Interviewer: The target is a tetratricopeptide repeat protein from Deinococcus, possibly a single domain of it: MKPSLSAAADALHTAEQAWAAGKPQRARPQLEQALDLLTRLRPSQDRDALLARTHLGLHQLSEQAGQQGRSERHLRWGVSYARTAGDGAVRTYAQEMWNRWQSHSRQ

The starting binder is this nanobody: QVQLQESGGGLVQAGGSLRLSCAASGNISSNYGMGWYRQAPGKEREFVAAIISFGFTLYADSVKGRFTISRDNAKNTVYLQMNSLKPEDTAVYYCASDGSQYWGQGTQVTVSS

Computed backbone of the complex, before any changes:
Amino acid sequence: MKPSLSAAADALHTAEQAWAAGKPQRARPQLEQALDLLTRLRPSQDRDALLARTHLGLHQLSEQAGQQGRSERHLRWGVSYARTAGDGAVRTYAQEMWNRWQSHSRQ
Amino acid sequence: QVQLQESGGGLVQAGGSLRLSCAASGNISSNYGMGWYRQAPGKEREFVAAIISFGFTLYADSVKGRFTISRDNAKNTVYLQMNSLKPEDTAVYYCASDGSQYWGQGTQVTVSS
């Protein structure tokens, strides 16, 4: 598939719909596709907003699957790209997920 | 997928410096976020530093002010400059990228007192 912001946004939207429908196993391949498409694009604020959301979704899926190492890696990428996204809502969401993860870790 | 190769580890006295390198494969320059994790014997792997879009950097609190991550996009390589090294910095250092699900093989850093 040719990488573009719209192709990545479509994959991310499909993943978010699957997640809302309680089907995380269907969401994961769409999030992985979005990640692949976005990391082929040059950095931009719009790309980084989608990339942050994609990583945060993969963090949630990895948390649910008990994959602690993958969960932390995705959270850290997600929080990082939220800073470069230039989008306050994405940044706030990333911060909320970070705070929640920190309180669960107790480490 | 991006393939990662770490280098530059070694034995150094406390207070010394080392520079780690991570070469990423492929023709994609700075599209990937790049970072470093480390793992000491008997401990879990921990985050050290990352560099992402527009040169933004993040550091673990334990290394702030001593370590500097940087990127040479022409060489598709990320560096970790480690200064004022302490024995507790002794670990295998792993390069990471959000363009790859895999770790590199790592490079050993040993800081003697």

How does it sit?

Designer: All the structures and binding effects here are predictions from modelled interfaces, not measurements. Numbering runs sequentially along each chain, without an antibody scheme.

The nanobody's CDR1 loop lies along target residues T39 to L41 and reaches R47 and Y81. CDR2 covers the target helix from W77 to T84 and the loop around P43, with binder S53 hydrogen bonding to target R47 and D48. In CDR3, D98 hydrogen bonds to target H55 and Y81. Framework residues Y37, F47 and W103 rest against the target's R73 and R76.

Interviewer: Each candidate is compared with the best design so far, the template. What about I to W at position 52 with S to L at 53?

Designer: Predicted binding is far weaker. I52 sits against target W77, S80, Y81 and T84, but this candidate has no reliable placement. Both CDR2 side chains grow, and leucine lacks serine's hydroxyl, so crowding and lost hydrogen bonds are plausible causes.

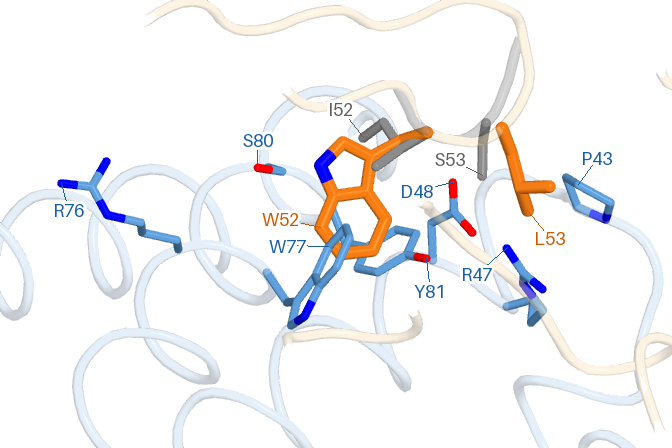
I to W at 52 and S to L at 53, overlaid on the template's pose near target R47, D48 and W77, with old side chains gray, new ones orange and target residues blue. The close-ups each come from a single predicted structure, whose polar contacts are dashed; the text counts only contacts that most of the models share.

Interviewer: And N to S at position 31 with S to M at 53?

Designer: A large predicted loss. In the template, CDR1's N31 bonds to the backbone of target R40, and both positions engage R47. No dependable pose emerges afterwards, and neither substitution can be singled out.

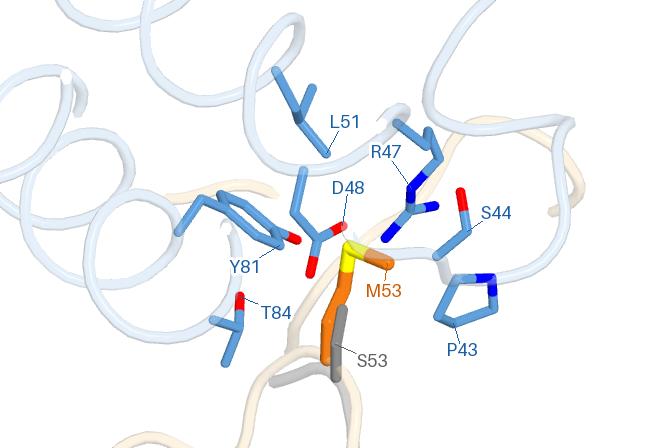
S to M at 53, overlaid on the template's pose near target P43, R47 and D48.

Interviewer: What does Y to L at position 32 do?

Designer: It underperforms badly in silico. Leucine keeps this CDR1 position against target T39, while binder D98 stops packing against target H55. The local contacts don't explain so large a drop.

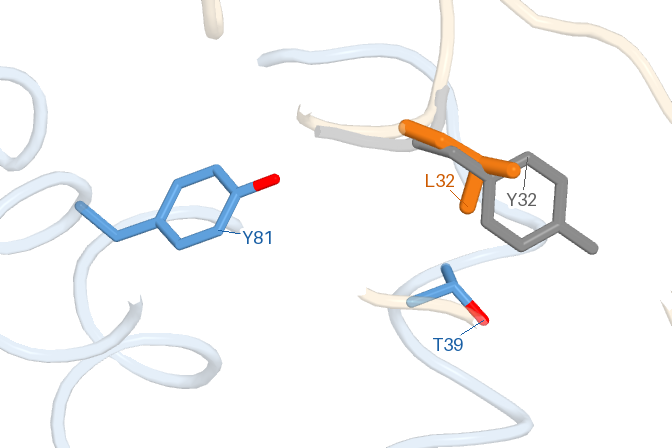
Y to L at 32, beside target T39 and Y81.

Interviewer: How about Y to F at position 32 with Y to L at 102?

Designer: Predicted affinity decreases. F32 still meets target T39, and CDR3 position 102 only grazes target R73 either way. Binder Q101 gains a hydrogen bond to target H74, but N31 loses its bond to target R40, and D98 lets go of target H55. The cost may therefore be indirect.

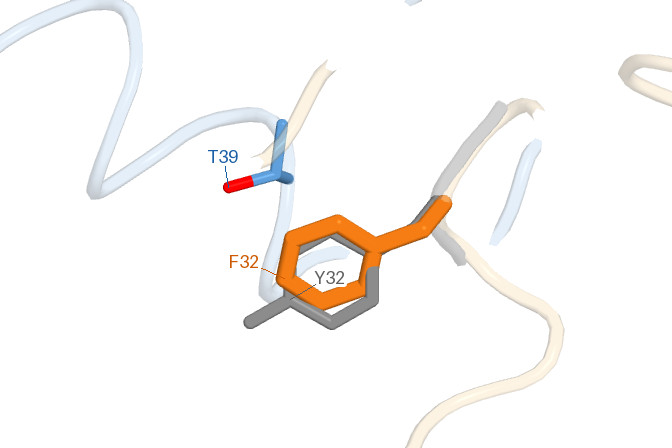
Y to F at 32, beside target T39.

Interviewer: G to S at position 35, together with I to A at 52?

Designer: Predicted binding is much weaker, with no trustworthy pose. G35 in CDR1 just brushes target W77, so serine might crowd it, while alanine would remove much of I52's nonpolar surface from that helix.

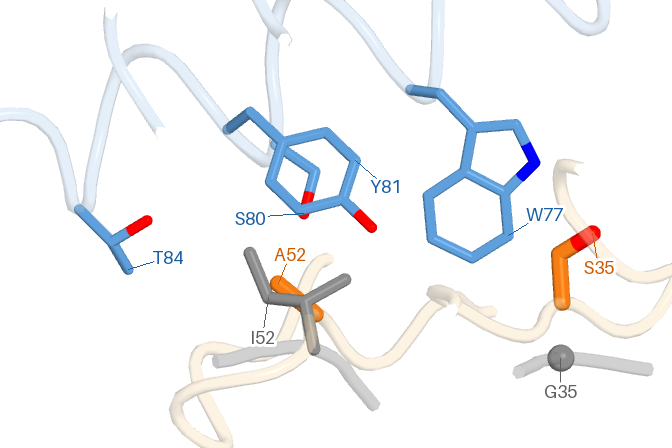
G to S at 35 and I to A at 52, with target W77, S80, Y81 and T84.

Interviewer: What happens with Q to D at position 101?

Designer: It brings a predicted gain and becomes the template. Glutamine at this CDR3 position hardly reaches target R73. Aspartate forms a salt bridge with target R70 and a backbone hydrogen bond to R73, as binder S100 loses its own. Binder Y37 also settles against R73. A negative charge appears to suit this arginine-rich patch.

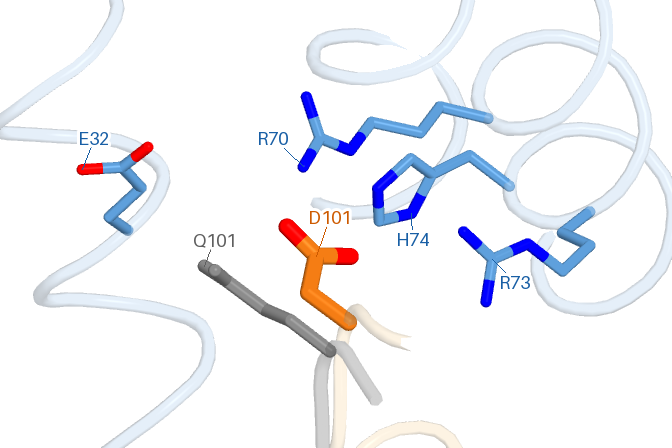
Q to D at 101, among target E32, R70, R73 and H74.

Interviewer: And A to S at position 50 with D to K at 101?

Designer: Predicted affinity decreases sharply. S50 in CDR2 makes fuller contact with target W77, but lysine gives up the salt bridge and only skims target E32 and R70. Packing against target R76 and H55 also goes. The charge reversal is a likely contributor, though it isn't isolated.

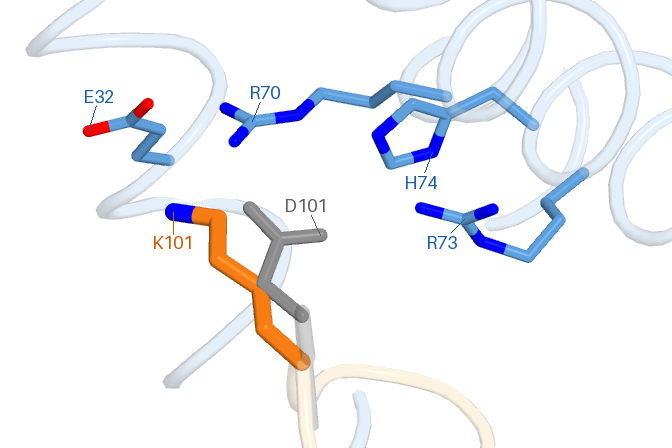
D to K at 101, among target E32, R70 and R73.

Interviewer: What of I to V at position 52 with L to E at 58?

Designer: This pair outperforms the template in silico, and both carry forward. Valine keeps target W77, S80 and Y81 but releases T84, against which binder S53 packs. L58, by now only brushing target S80 and R83, becomes a glutamate that forms a salt bridge with R83. Binder Y37 loses target R76. Charge pairing may explain the gain, but either CDR2 change could contribute.

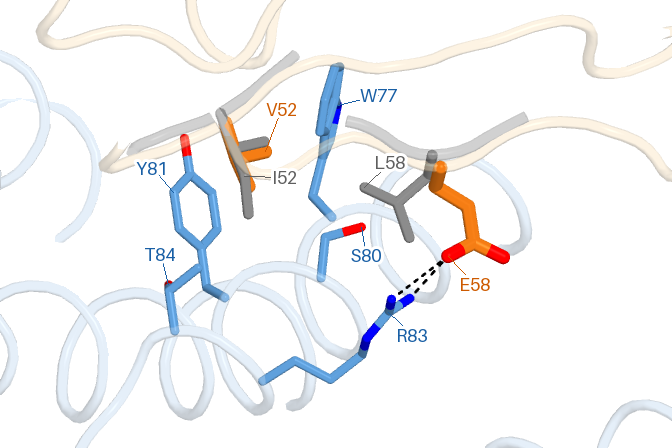
I to V at 52 and L to E at 58, along target W77, S80, Y81, R83 and T84.

Interviewer: S to N at position 53, plus T to I at 57?

Designer: That gives a large predicted loss and an uncertain placement. T57 in CDR2 has little contact with target R83, whereas S53 bonds to target R47 and D48. Asparagine is polar too, but may be too long for serine's place.

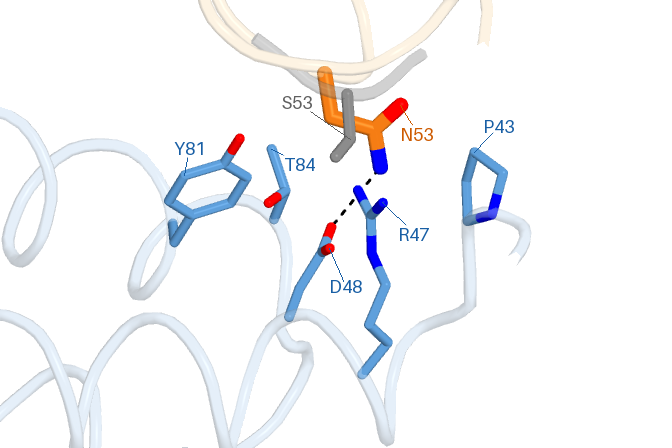
S to N at 53, near target P43, R47 and D48.

Interviewer: How does S to A at position 30 fare with S to Y at 53?

Designer: It underperforms heavily in silico. Position 30 in CDR1 gives up only a faint touch on target P43. Tyrosine keeps P43 but loses target T84 and both hydrogen bonds. Binder N31 gains contacts with target L41 and P43, apparently too little to compensate.

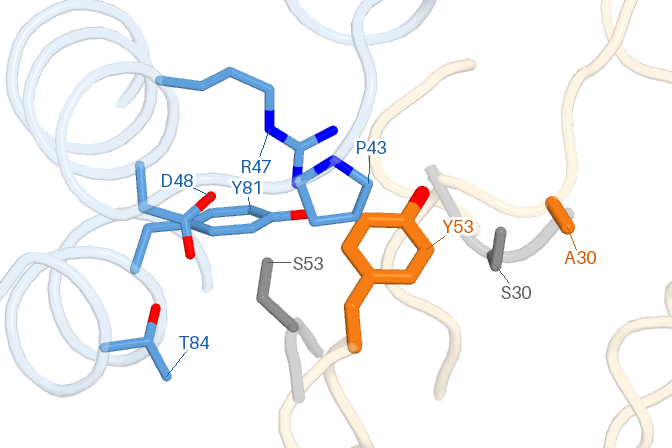
S to A at 30 and S to Y at 53, with target P43, R47, D48 and T84.

Interviewer: And N to V at position 31?

Designer: Predicted binding is far weaker. The backbone hydrogen bond to target R47 gives way to packing against P43. Binder S53 loses P43, and D98 loses target H55, suggesting that this branched side chain disturbs the other loops too.

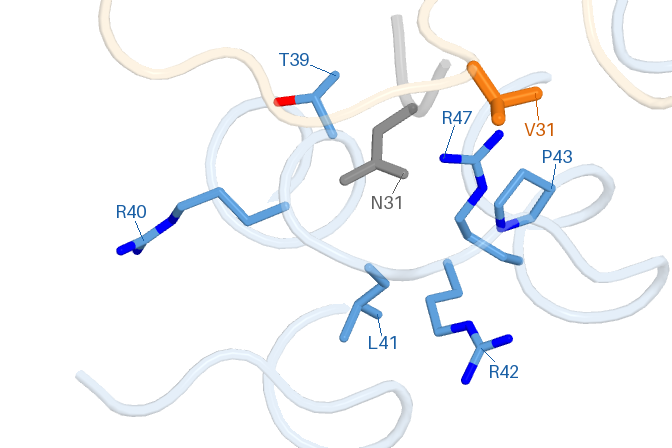
N to V at 31, beside target T39 to P43 and R47.

Interviewer: What about S to Y at position 53 alone?

Designer: The predicted loss is large, and no convincing pose remains. This isolates position 53: a bulky ring probably cannot put its hydroxyl where serine's reaches target R47 and D48.

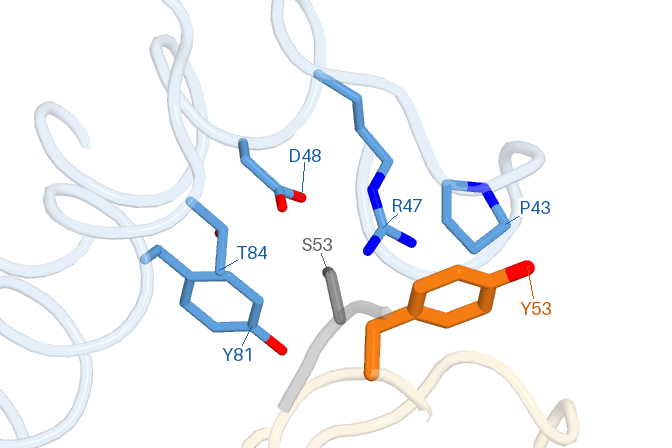
S to Y at 53, near target P43, R47 and D48.

Interviewer: F to L at position 54 with D to Y at 98?

Designer: Predicted affinity decreases steeply, and the placement is unreliable. In the template, CDR2's F54 covers target P43, S44 and T84, while D98 bonds to target H55 and Y81. Shrinking the former or enlarging the latter could each be responsible.

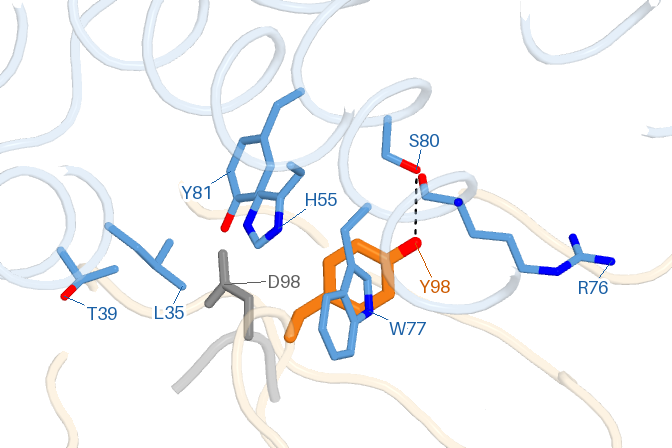
D to Y at 98, among target H55, W77 and Y81.

Interviewer: What comes of N to L at position 31 with Y to F at 32?

Designer: Much weaker predicted binding. L31 keeps the backbone bond to target R47 and meets P43, and F32 stays on target T39. As with valine at 31, binder S53 loses P43, so a hydrophobic neighbour may displace it.

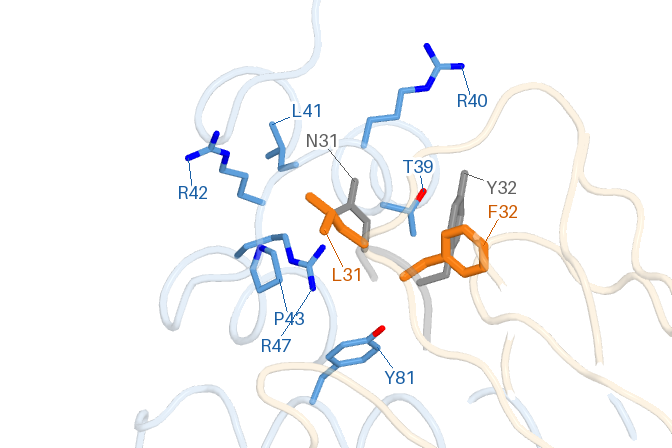
N to L at 31 and Y to F at 32, with target T39, P43 and R47.

Interviewer: And G to E at position 33 with Y to W at 102?

Designer: In silico it underperforms by a wide margin, without a settled pose. Y102 has no lasting target contact, but CDR1's G33 bonds through its backbone to target Y81. So close an approach may leave no room for glutamate.

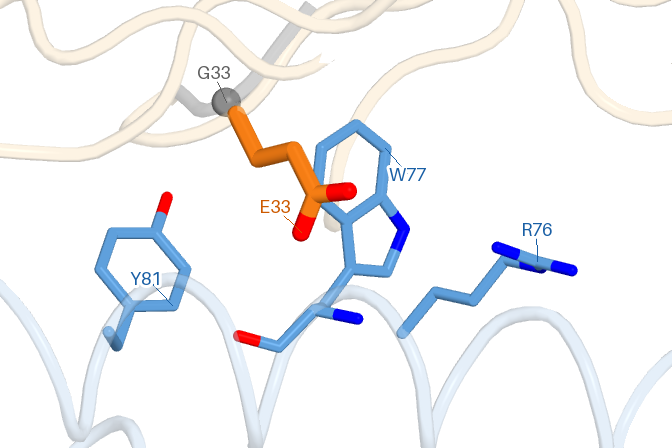
G to E at 33, overlaid on the template's pose near target R76, W77 and Y81.

Interviewer: How about A to G at position 50?

Designer: A predicted loss. In this template, alanine's methyl group rests on target W77, and glycine makes no lasting contact. Even that small nonpolar patch seems useful.

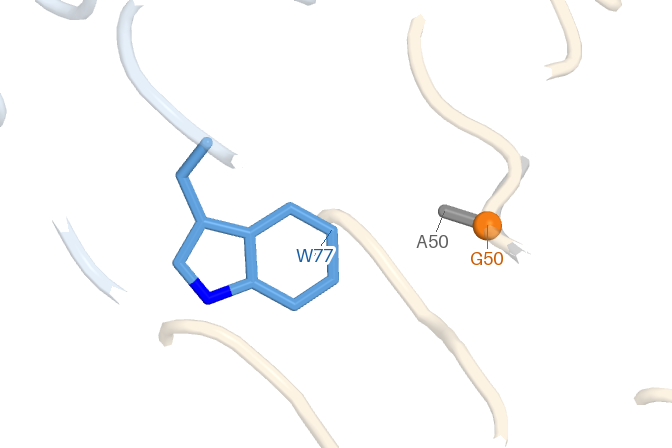
A to G at 50, beside target W77.

Interviewer: Y to S at position 32 with F to Y at 56?

Designer: Predicted binding is stronger, making this the template. Y56 in CDR2 keeps target R83 and T84 and adds S80. S32 only grazes target T39 and Y81, but binder S29 and N31 gain hydrogen bonds to the target backbone at T39, R40 and L41. Serine may let CDR1 settle closer than leucine or phenylalanine does, although the two substitutions' effects can't be separated.

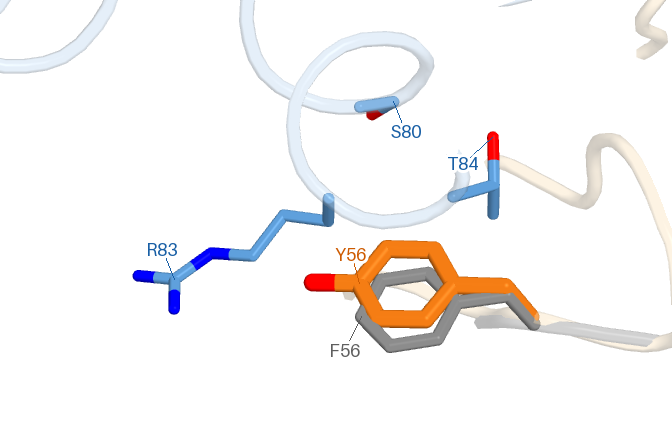
F to Y at 56, against target S80, R83 and T84.

Interviewer: What about S to Y at position 29 with N to W at 31?

Designer: Predicted affinity decreases. The rings preserve packing along target R40 to P43, but the hydrogen bonds to T39, R40, L41 and R47 disappear. That stretch of backbone seems to prefer small polar partners in CDR1.

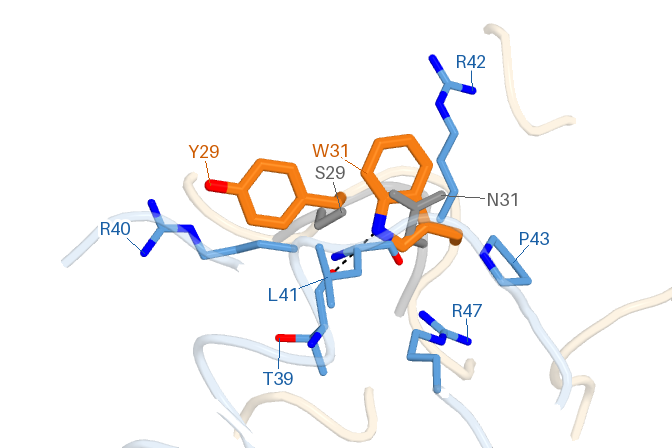
S to Y at 29 and N to W at 31, along target T39 to P43 and R47.

Interviewer: And V to I at position 52 with D to P at 98?

Designer: The result is a large predicted loss. Isoleucine regains target T84. Proline lies against target T39, W77 and Y81 but cannot make aspartate's hydrogen bonds to H55 and Y81. Binder D101 also nears the like-charged target E32, and S29 loses its bond to target T39. Since earlier templates accommodate isoleucine, proline is the likelier cause.

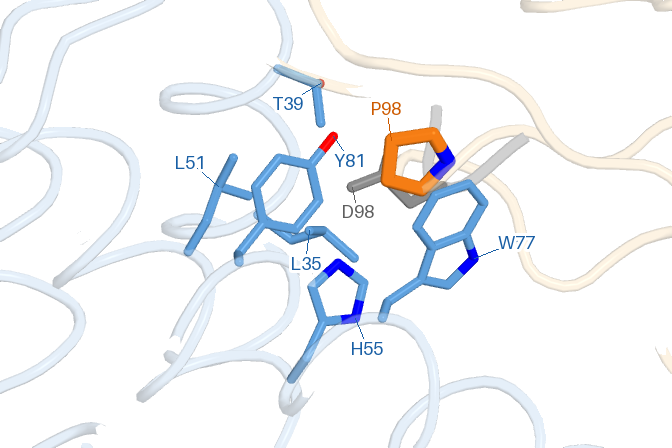
D to P at 98, among target T39, H55, W77 and Y81.

Interviewer: Which design comes out best overall?

Designer: The one combining Y to S at position 32, I to V at 52, F to Y at 56, L to E at 58 and Q to D at 101. Its predicted binding is far stronger than the starting design's, and its interface is modelled with confidence. Its sequence is: QVQLQESGGGLVQAGGSLRLSCAASGNISSNSGMGWYRQAPGKEREFVAAIVSFGYTEYADSVKGRFTISRDNAKNTVYLQMNSLKPEDTAVYYCASDGSDYWGQGTQVTVSS

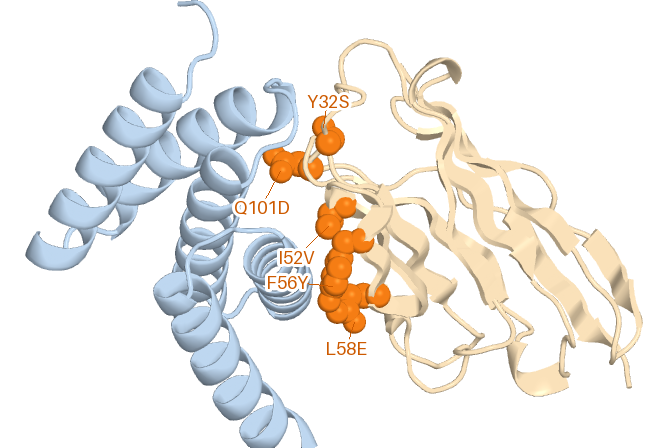
The whole final complex, with the target pale blue, the binder pale orange and side chains that differ from the start as orange spheres.

Interviewer: So what does this target want from a binder?

Designer: The predictions favor compact polar side chains at the hydrogen-bonding positions: S53 for target R47 and D48, D98 for target H55 and Y81, and S29 and N31 for the target backbone from T39 to L41.

Around these they favor close packing. Small G33 and A50 and medium-sized V52 suit the target's W77 and Y81. Aromatic F54 and Y56 cover target P43, R83 and T84, while framework Y37, F47 and W103 lie against target R73 and R76.

Acidic residues appear to suit the target's arginines, most clearly D101 opposite R70. The case for binder E58 is less firm, since it arrives with another substitution and its salt bridge is not among the final design's main contacts.

The predictions argue against larger side chains at 53, hydrophobic ones at 31, leucine at 32 and glycine at 50. From paired substitutions only, they also discourage replacing G33 or D98, or putting a positive charge at 101.